# Side-chain swaps in a nanobody designed against a DRTGG domain-containing protein

## The starting design and its interface

The target was a DRTGG domain-containing protein from an Erysipelotrichaceae bacterium, and the sequence used may represent one domain of it. The binder was a nanobody (VHH) of 113 residues.

Target sequence: MKISELIEKTGFSLATRNLETEAEVTGVYCGDLLSWVMGRGEPGQAWITVQVHNNVIAVALLREFSCVIIADGAMVSEDLIQKAEEEQLVLIESKLPVYETAQKLNALGL

Starting nanobody: EVQLVESGGGVVQPGGSLRLSCVASRIIPRLKRVAWYRQTPGNQRDWLATIFPVLGPMYADSVKGRFTVSRDNAKNTVYLQMNSLRPEDTALYYCRDMINKYWGQGTLVTVSS

Computed backbone of the complex, before any changes:
Amino acid sequence: MKISELIEKTGFSLATRNLETEAEVTGVYCGDLLSWVMGRGEPGQAWITVQVHNNVIAVALLREFSCVIIADGAMVSEDLIQKAEEEQLVLIESKLPVYETAQKLNALGL
Amino acid sequence: EVQLVESGGGVVQPGGSLRLSCVASRIIPRLKRVAWYRQTPGNQRDWLATIFPVLGPMYADSVKGRFTVSRDNAKNTVYLQMNSLRPEDTALYYCRDMINKYWGQGTLVTVSS
Repeated sequence: MKISELIEKTGFSLATRNLETEAEVTGVYCGDLLSWVMGRGEPGQAWITVQVHNNVIAVALLREFSCVIIADGAMVSEDLIQKAEEEQLVLIESKLPVYETAQKLNALGL
Repeated sequence: EVQLVESGGGVVQPGGSLRLSCVASRIIPRLKRVAWYRQTPGNQRDWLATIFPVLGPMYADSVKGRFTVSRDNAKNTVYLQMNSLRPEDTALYYCRDMINKYWGQGTLVTVSS
């Protein structure tokens, strides 16, 4: 499933509006503890987290995630969006808590 | 065809220093996101450091304070400065272009008395 299809079917908001959304989403990873994410994340996964620190960008790119979904309405600053766009990481926002955000992706077959 | 070449490896005493270089071929006109890894026999490659074009350098906990990654855009080169080297730093060191997914061939670092 492409990121663009995921956004359309979930109704989540694209925060990085200047990035293309053509990459494939091959799975989902949920977690906020960056050391665990660094050990367990796999390429192509969409990463669901409530973390909004710049290290989110670094971890996502090191694990080669397809996108990051910031859940639970956590505040995504303009500075984080700009840095993510410049590093070519797609950020998506969900107002749903982590479990319900994951349920929407699971319902899409992810 | 070779896209990345590491150099600067060698034999050094404990507590010593080495500077590794990662030089890109013309196929990669400008290095952007570049990571350093190392590998010991029988193990997976361990991430050490990455230099991001915007976020700057980041380091694994095992090398913070001892290793420094930097870039020289004029030479299209990324460096890994390794200080206070220990016997456990003995490994084959690789750079990776994280944008184009290229690996270098590796340069051997041996830390022994």

Residues are numbered sequentially along each chain, not by an antibody numbering scheme. All structures and effects described here were computed, and none was measured experimentally.

The nanobody sat against a helical, largely nonpolar patch formed by the target's Ile57, Ala58, Leu61 and Leu62. The binder's CDR2 supplied most of the contacts, covering this patch with Thr50, Phe52, Leu55 and Met58, while framework Trp47 and CDR3 Met98 also touched Leu62. Acidic target residues bordered the patch. Helical Glu87 interacted with CDR1 Arg33 and the CDR2 backbone, and Glu64, in a loop, formed salt bridges with CDR3 Arg96 and Lys101.

Each variant was built from, and compared with, the best design at that point, called the parent.

## Binder positions 58, 101 and 33

The first variant combined Met58Tyr in CDR2 with Lys101Arg in CDR3. Met58 had touched the target's Ala58, and Lys101 had paired with Glu64. The variant ranked higher and became the parent. Tyr58 kept the Ala58 contact, lay against the target's Asn55 and hydrogen-bonded to it, while Arg101 preserved the salt bridge. A ring with a hydroxyl plausibly suits this partly polar surface, although this comparison could not separate the two swaps.

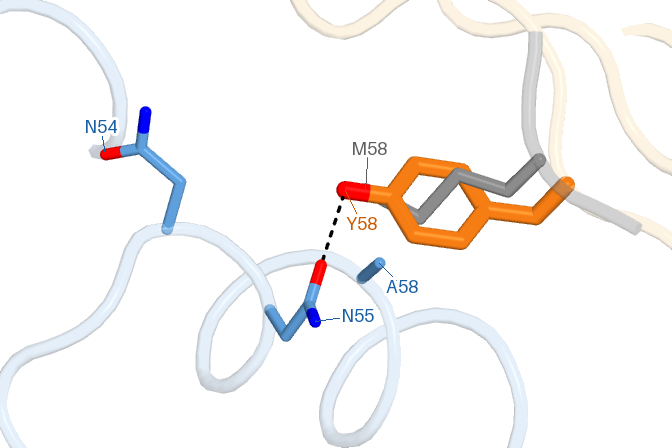
Met58Tyr beside the target's Asn54, Asn55 and Ala58, with the old side chain in gray, the new one in orange and target residues in blue. Throughout, dashed lines are the polar contacts of just the one model drawn; the text follows the consensus of the predictions, so the two can differ.

Arg33His altered the CDR1 residue that, in this parent, rested on the target's Leu61 and hydrogen-bonded to the backbone of Glu87. The predicted effect was strongly negative. The complex could not be modelled with confidence, so no new contacts could be assigned. Histidine is shorter than arginine and mostly uncharged, and may have been unable to span both target residues.

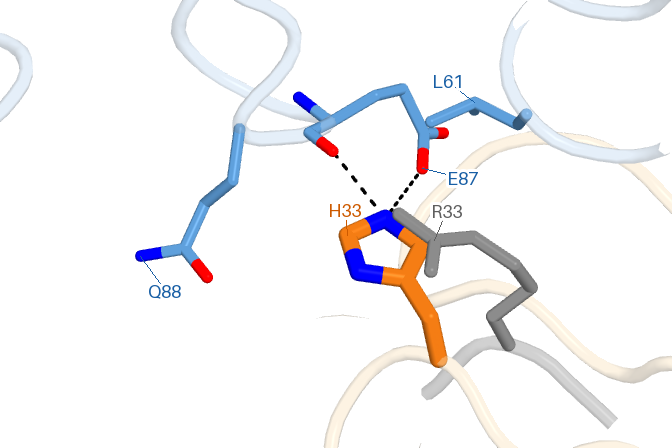
Arg33His with the target's Leu61, Glu87 and Gln88.

In the next variant, Tyr58Ile replaced the ring that contacted the target's Asn55 and Ala58 and hydrogen-bonded to the former. It ranked far lower than the parent, and its placement on the target was uncertain. Isoleucine branches close to the backbone and probably lacked the reach of either tyrosine or the original methionine.

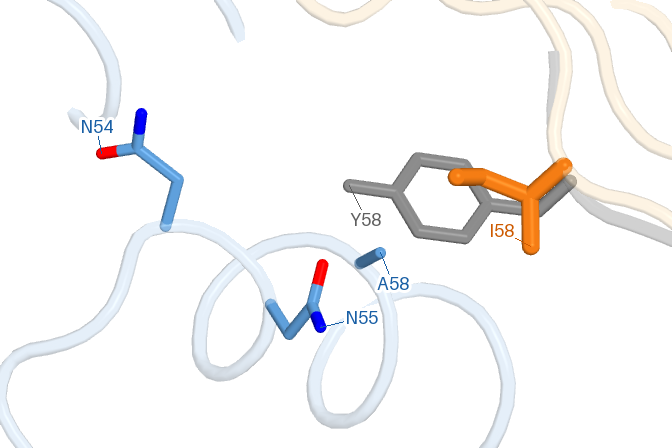
Arg33 was unchanged as Tyr58Ile is shown near the target's Asn54, Asn55 and Ala58.

Arg33Tyr put a large aromatic side chain in place of the arginine that bridged the target's Leu61 and the Glu87 backbone. The calculation strongly disfavored it and gave no reliable binding mode. Taken with the histidine result, this suggested that a rigid ring could not stand in for a flexible chain ending in a positive hydrogen-bond donor.

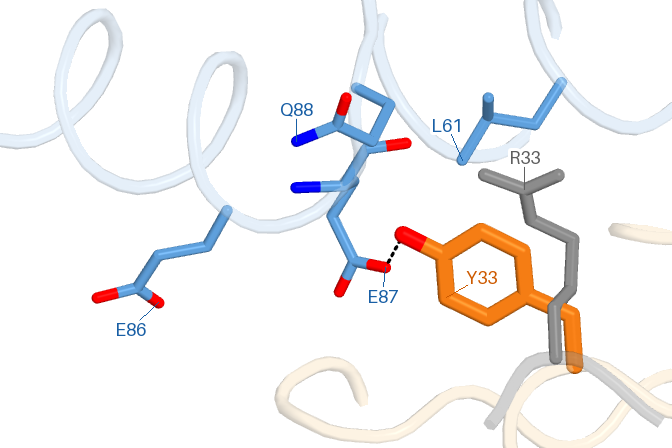
Arg33Tyr with the target's Leu61, Glu86, Glu87 and Gln88.

## The CDR2 loop and the CDR3 contact with Glu64

Pro53Lys changed a CDR2 residue that had simply leaned against the target's Glu87. This variant was a better predicted binder and was carried forward as the parent. Lys53 formed a salt bridge with Glu86 and a hydrogen bond from its own backbone to Glu87, and the binder's Arg33 regained the salt bridge with Glu87 seen in the starting design. Proline has no backbone NH, so replacing it probably supplied a donor that this acidic site could use. The contribution of the added charge could not be judged from this variant alone.

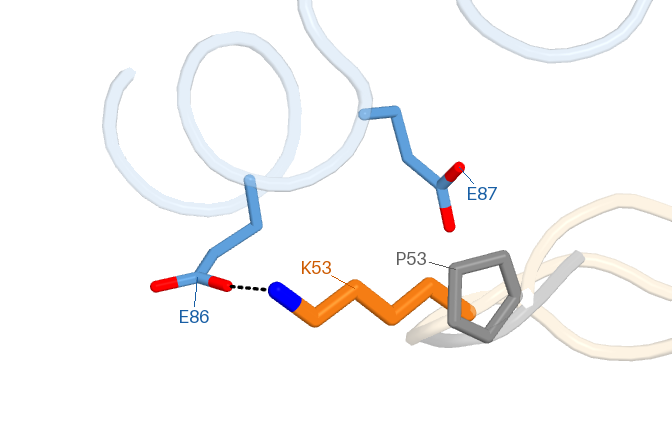
Pro53Lys next to the target's Glu86 and Glu87.

Tyr58Asn exchanged the binder's tyrosine, which now touched the target's Asn55, Ala58 and Leu62, for a small amide. The predicted effect was negative. Asn58 made only marginal contact with Asn55 and Ala58. As with isoleucine, the side chain appeared too short, and its ability to hydrogen-bond did not compensate.

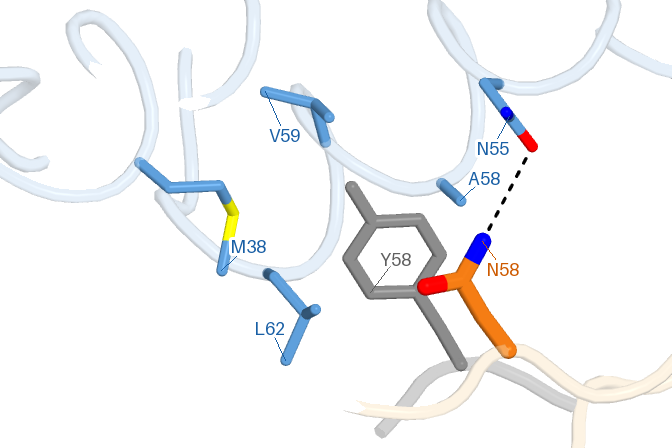
Tyr58Asn with the target's Met38, Asn55, Ala58, Val59 and Leu62.

Phe52Arg introduced a charge at the center of the interface, where the binder's phenylalanine contacted Ala58, Leu61, Leu62 and Glu87 of the target. The variant ranked far lower, and no dependable model of the complex emerged. Although Glu87 was nearby, the site was mainly nonpolar, and burying a guanidinium group there was likely to be costly.

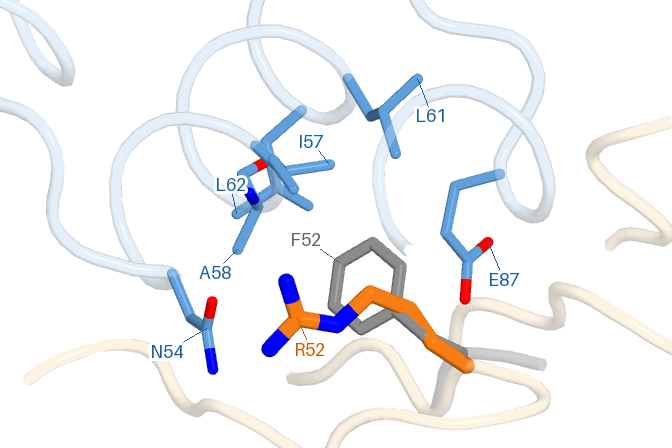
Phe52Arg, laid onto the parent's pose, with the target's Asn54, Ile57, Ala58, Leu61, Leu62 and Glu87.

Arg101Lys restored the original CDR3 residue in place of the arginine paired with the target's Glu64. The ranking was essentially unchanged, and the parent was kept. Lys101 only grazed Glu64, which implied that this salt bridge contributed little. It also suggested that Met58Tyr had accounted for most of the first variant's gain, although the parent had changed since then.

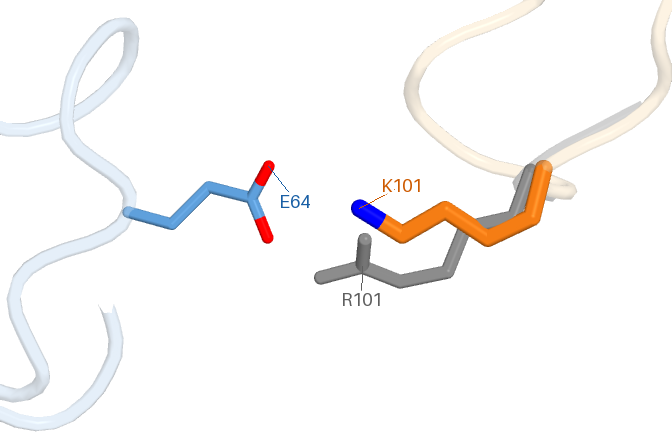
Arg101Lys and the target's Glu64.

Phe52Trp enlarged the ring that sat among the target's Ala58, Leu61, Leu62 and Glu87. The result was a poorer predicted binder. Trp52 touched the same residues, but the binder's Thr50 lost its contact with Leu62. The bulkier indole may have disturbed the surrounding fit without reaching any new part of the target.

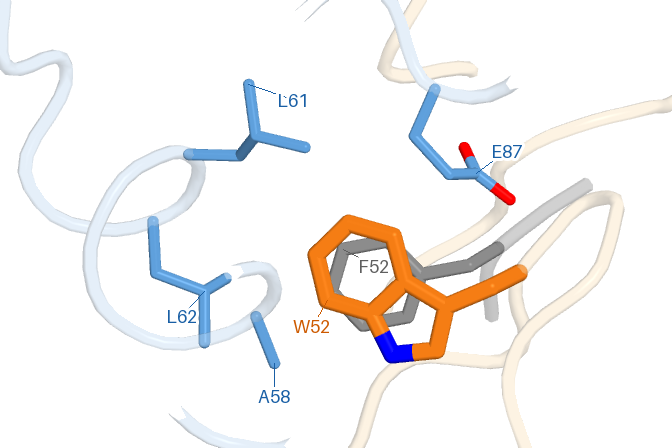
Phe52Trp among the target's Ala58, Leu61, Leu62 and Glu87.

Another variant paired Leu55Arg with Arg101Lys. The binder's Leu55 had nestled among the target's Asn54, Ile57, Ala58, Lys83 and Glu87, with a backbone hydrogen bond to Glu87, while Arg101 had paired with Glu64. The calculation strongly disfavored the combination and could not place it confidently. Because Arg101Lys alone had been neutral in the same parent, Leu55Arg was the likely cause. It put a long, charged side chain into a partly nonpolar recess beside the positive Lys83.

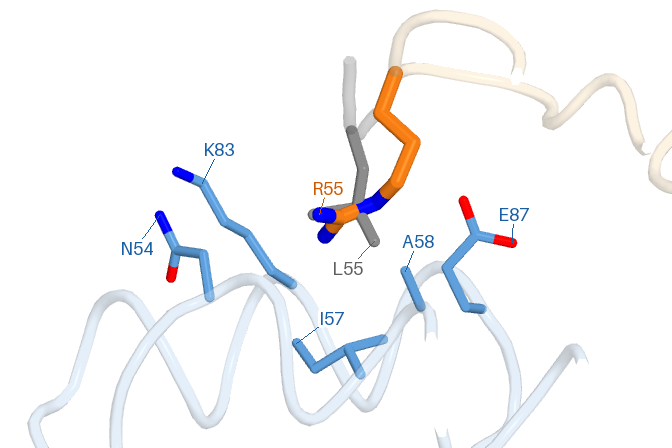
Leu55Arg with the target's Asn54, Ile57, Ala58, Lys83 and Glu87.

Val54Asp and Leu55Glu together made two adjacent CDR2 residues acidic. Val54 had contacted the target's Lys83, Glu86 and Glu87, Leu55 had occupied the recess beside Ile57, and both had hydrogen-bonded to Glu87 through their backbones. The predicted effect was large and negative, with no trustworthy pose. Repulsion from Glu86 and Glu87 and the loss of nonpolar contact were both plausible causes, but neither swap was tested alone.

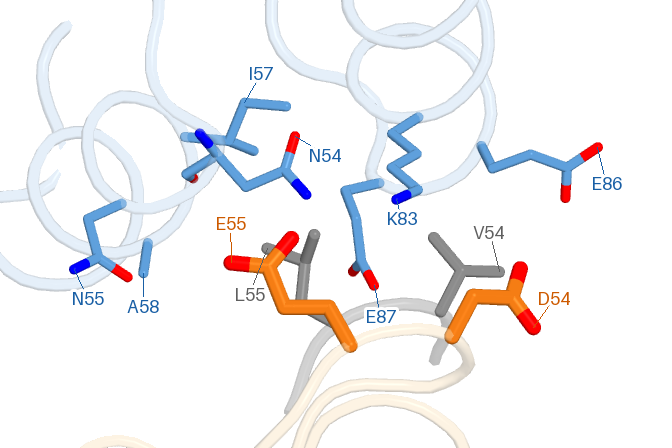
Val54Asp and Leu55Glu, laid onto the parent's pose, with the target's Asn54, Asn55, Ile57, Ala58, Lys83, Glu86 and Glu87.

Val54Tyr left the loop's charge unchanged but enlarged the residue lying against the target's Lys83, Glu86 and Glu87. This variant ranked far below the parent, and its binding mode was unresolved. A compact side chain may be needed here for the CDR2 backbone to approach Glu87 closely enough to hydrogen-bond.

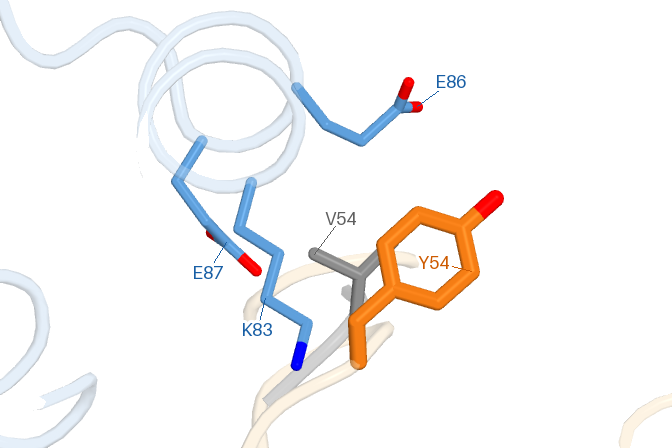
Val54Tyr beside the target's Lys83, Glu86 and Glu87.

## The surface around the target's Leu61 and Leu62

Phe52Ile replaced the binder's ring over Ala58, Leu61, Leu62 and Glu87 with a branched aliphatic group. It was a much poorer predicted binder, for which the calculation found no convincing pose. Nonpolar character alone was therefore insufficient, and the breadth and flatness of the phenyl ring probably mattered as well.

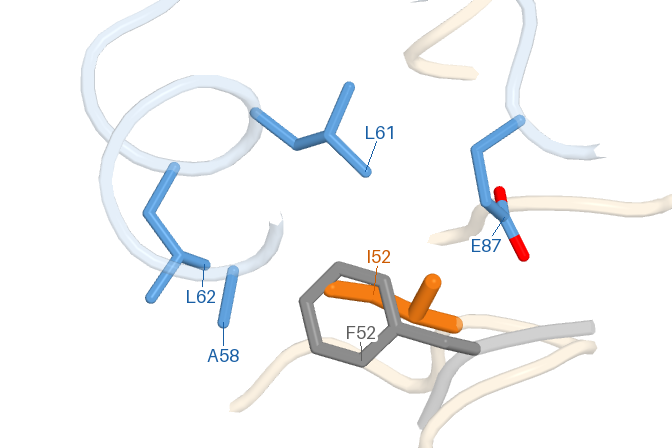
Phe52Ile with the target's Ala58, Leu61, Leu62 and Glu87.

Thr50Gly removed a CDR2 side chain that rested on the target's Leu62. The calculation strongly favored this variant, and it became the parent. Gly50 itself had little contact with Leu62, but the interface shifted around it. The binder's Met98 regained contact with Leu62, Arg96 recovered its salt bridge with Glu64, and Lys53 settled against Glu87. Meanwhile, Phe52 lost touch with Glu87, and Lys53 gave up its salt bridge with Glu86. The threonine may have acted as a spacer, so that its removal let the target's helix seat closer to CDR3.

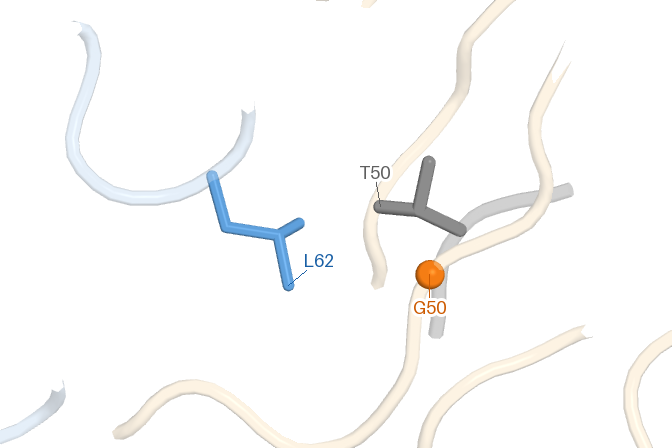
Thr50Gly opposite the target's Leu62.

Phe52Tyr added a hydroxyl to the ring, which in the new parent contacted the target's Ala58, Leu61 and Leu62. The variant ranked far lower. Tyr52 hydrogen-bonded to the backbone of Ala58 and touched Ala58, Leu61 and Glu87, but no longer Leu62. Elsewhere, the binder's Met98 lost a contact with Glu64, and its Leu55 gained one with the target's Asn54. Accommodating the hydroxyl probably drew the ring away from Leu62, at a cost that the new hydrogen bond did not repay.

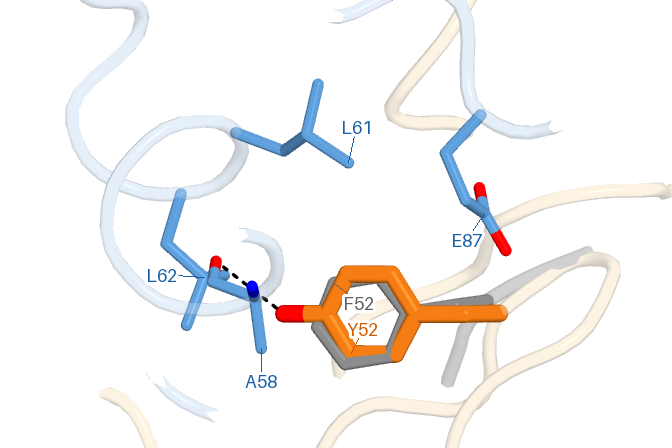
Phe52Tyr with the target's Ala58, Leu61, Leu62 and Glu87.

## The acidic borders at Glu64 and Glu87

Arg33Lys and Arg96Lys were made together, both conserving positive charge. The binder's Arg33 had contacted Leu61 and engaged Glu87 through a salt bridge and a hydrogen bond to its backbone, while Arg96 had paired with Glu64. The pair had a strongly negative predicted effect. Lys96 kept its salt bridge, whereas Lys33 retained only the hydrogen bond to the Glu87 backbone. The binder's Leu55 also picked up a contact with the target's Asn54. The lost contacts pointed to position 33, where arginine's broad guanidinium group can engage several partners at once, but a cost from Arg96Lys could not be excluded.

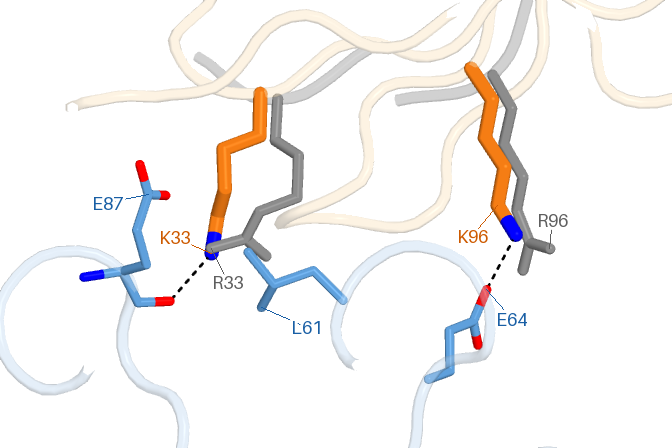
Arg33Lys and Arg96Lys with the target's Leu61, Glu64 and Glu87.

Lys53Asn removed the charge from a CDR2 residue that lay against the target's Glu87 and hydrogen-bonded to it through the backbone. The calculation showed no clear preference, so the parent was retained. Asn53 kept the backbone hydrogen bond but lost the other contact, and the binder's Leu55 again reached the target's Asn54. This supported the inference that the benefit of replacing Pro53 came mainly from the backbone and depended little on lysine's charge.

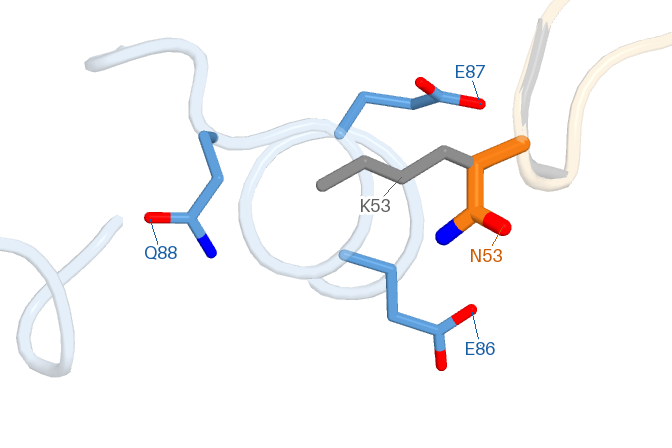
Lys53Asn near the target's Glu86, Glu87 and Gln88.

## The resulting design and the target's preferences

The best design carried Thr50Gly, Pro53Lys, Met58Tyr and Lys101Arg. It ranked far higher than the starting nanobody, and its interface was predicted with confidence.

Final nanobody: EVQLVESGGGVVQPGGSLRLSCVASRIIPRLKRVAWYRQTPGNQRDWLAGIFKVLGPYYADSVKGRFTVSRDNAKNTVYLQMNSLRPEDTALYYCRDMINRYWGQGTLVTVSS

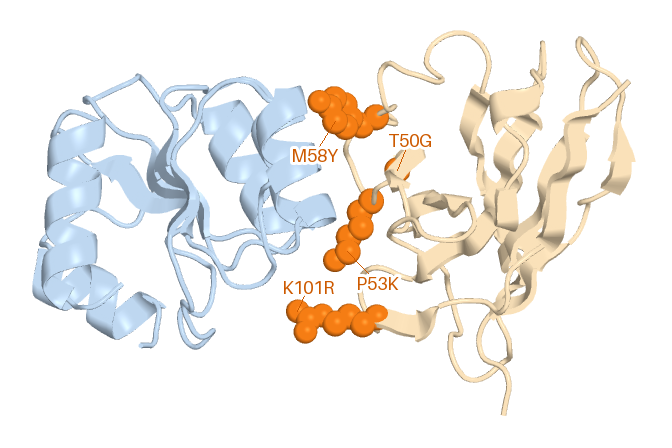
The whole final complex, with the target in pale blue, the binder in pale orange and the side chains that differ from the start as orange spheres.

The predictions favored a closely fitted nonpolar cover over the target's Ala58, Leu61 and Leu62. Phenylalanine at binder position 52 was its centerpiece and outranked the larger, hydroxylated, aliphatic and charged alternatives. Glycine was preferred to threonine at position 50, apparently because it left room for Leu62, which was also contacted by the binder's unvaried Trp47 and Met98. Position 58 favored a long side chain, with tyrosine reaching the target's Asn55, Ala58 and Val59.

At the target's Glu87, the predictions favored arginine at binder position 33 and backbone hydrogen bonds from positions 53 to 55. That loop did best with lysine or asparagine in place of proline at 53, compact valine at 54 and leucine at 55. At Glu64, the design kept arginines at binder positions 96 and 101, although lysine served about as well at 101 and position 96 was never varied alone.

The calculations argued against rings at binder position 33, short side chains at 58, a bulky ring at 54 and charged replacements at 52 or in the 54–55 pair. Overall, they favored a snug nonpolar center, with backbone donors and arginine meeting the acidic border.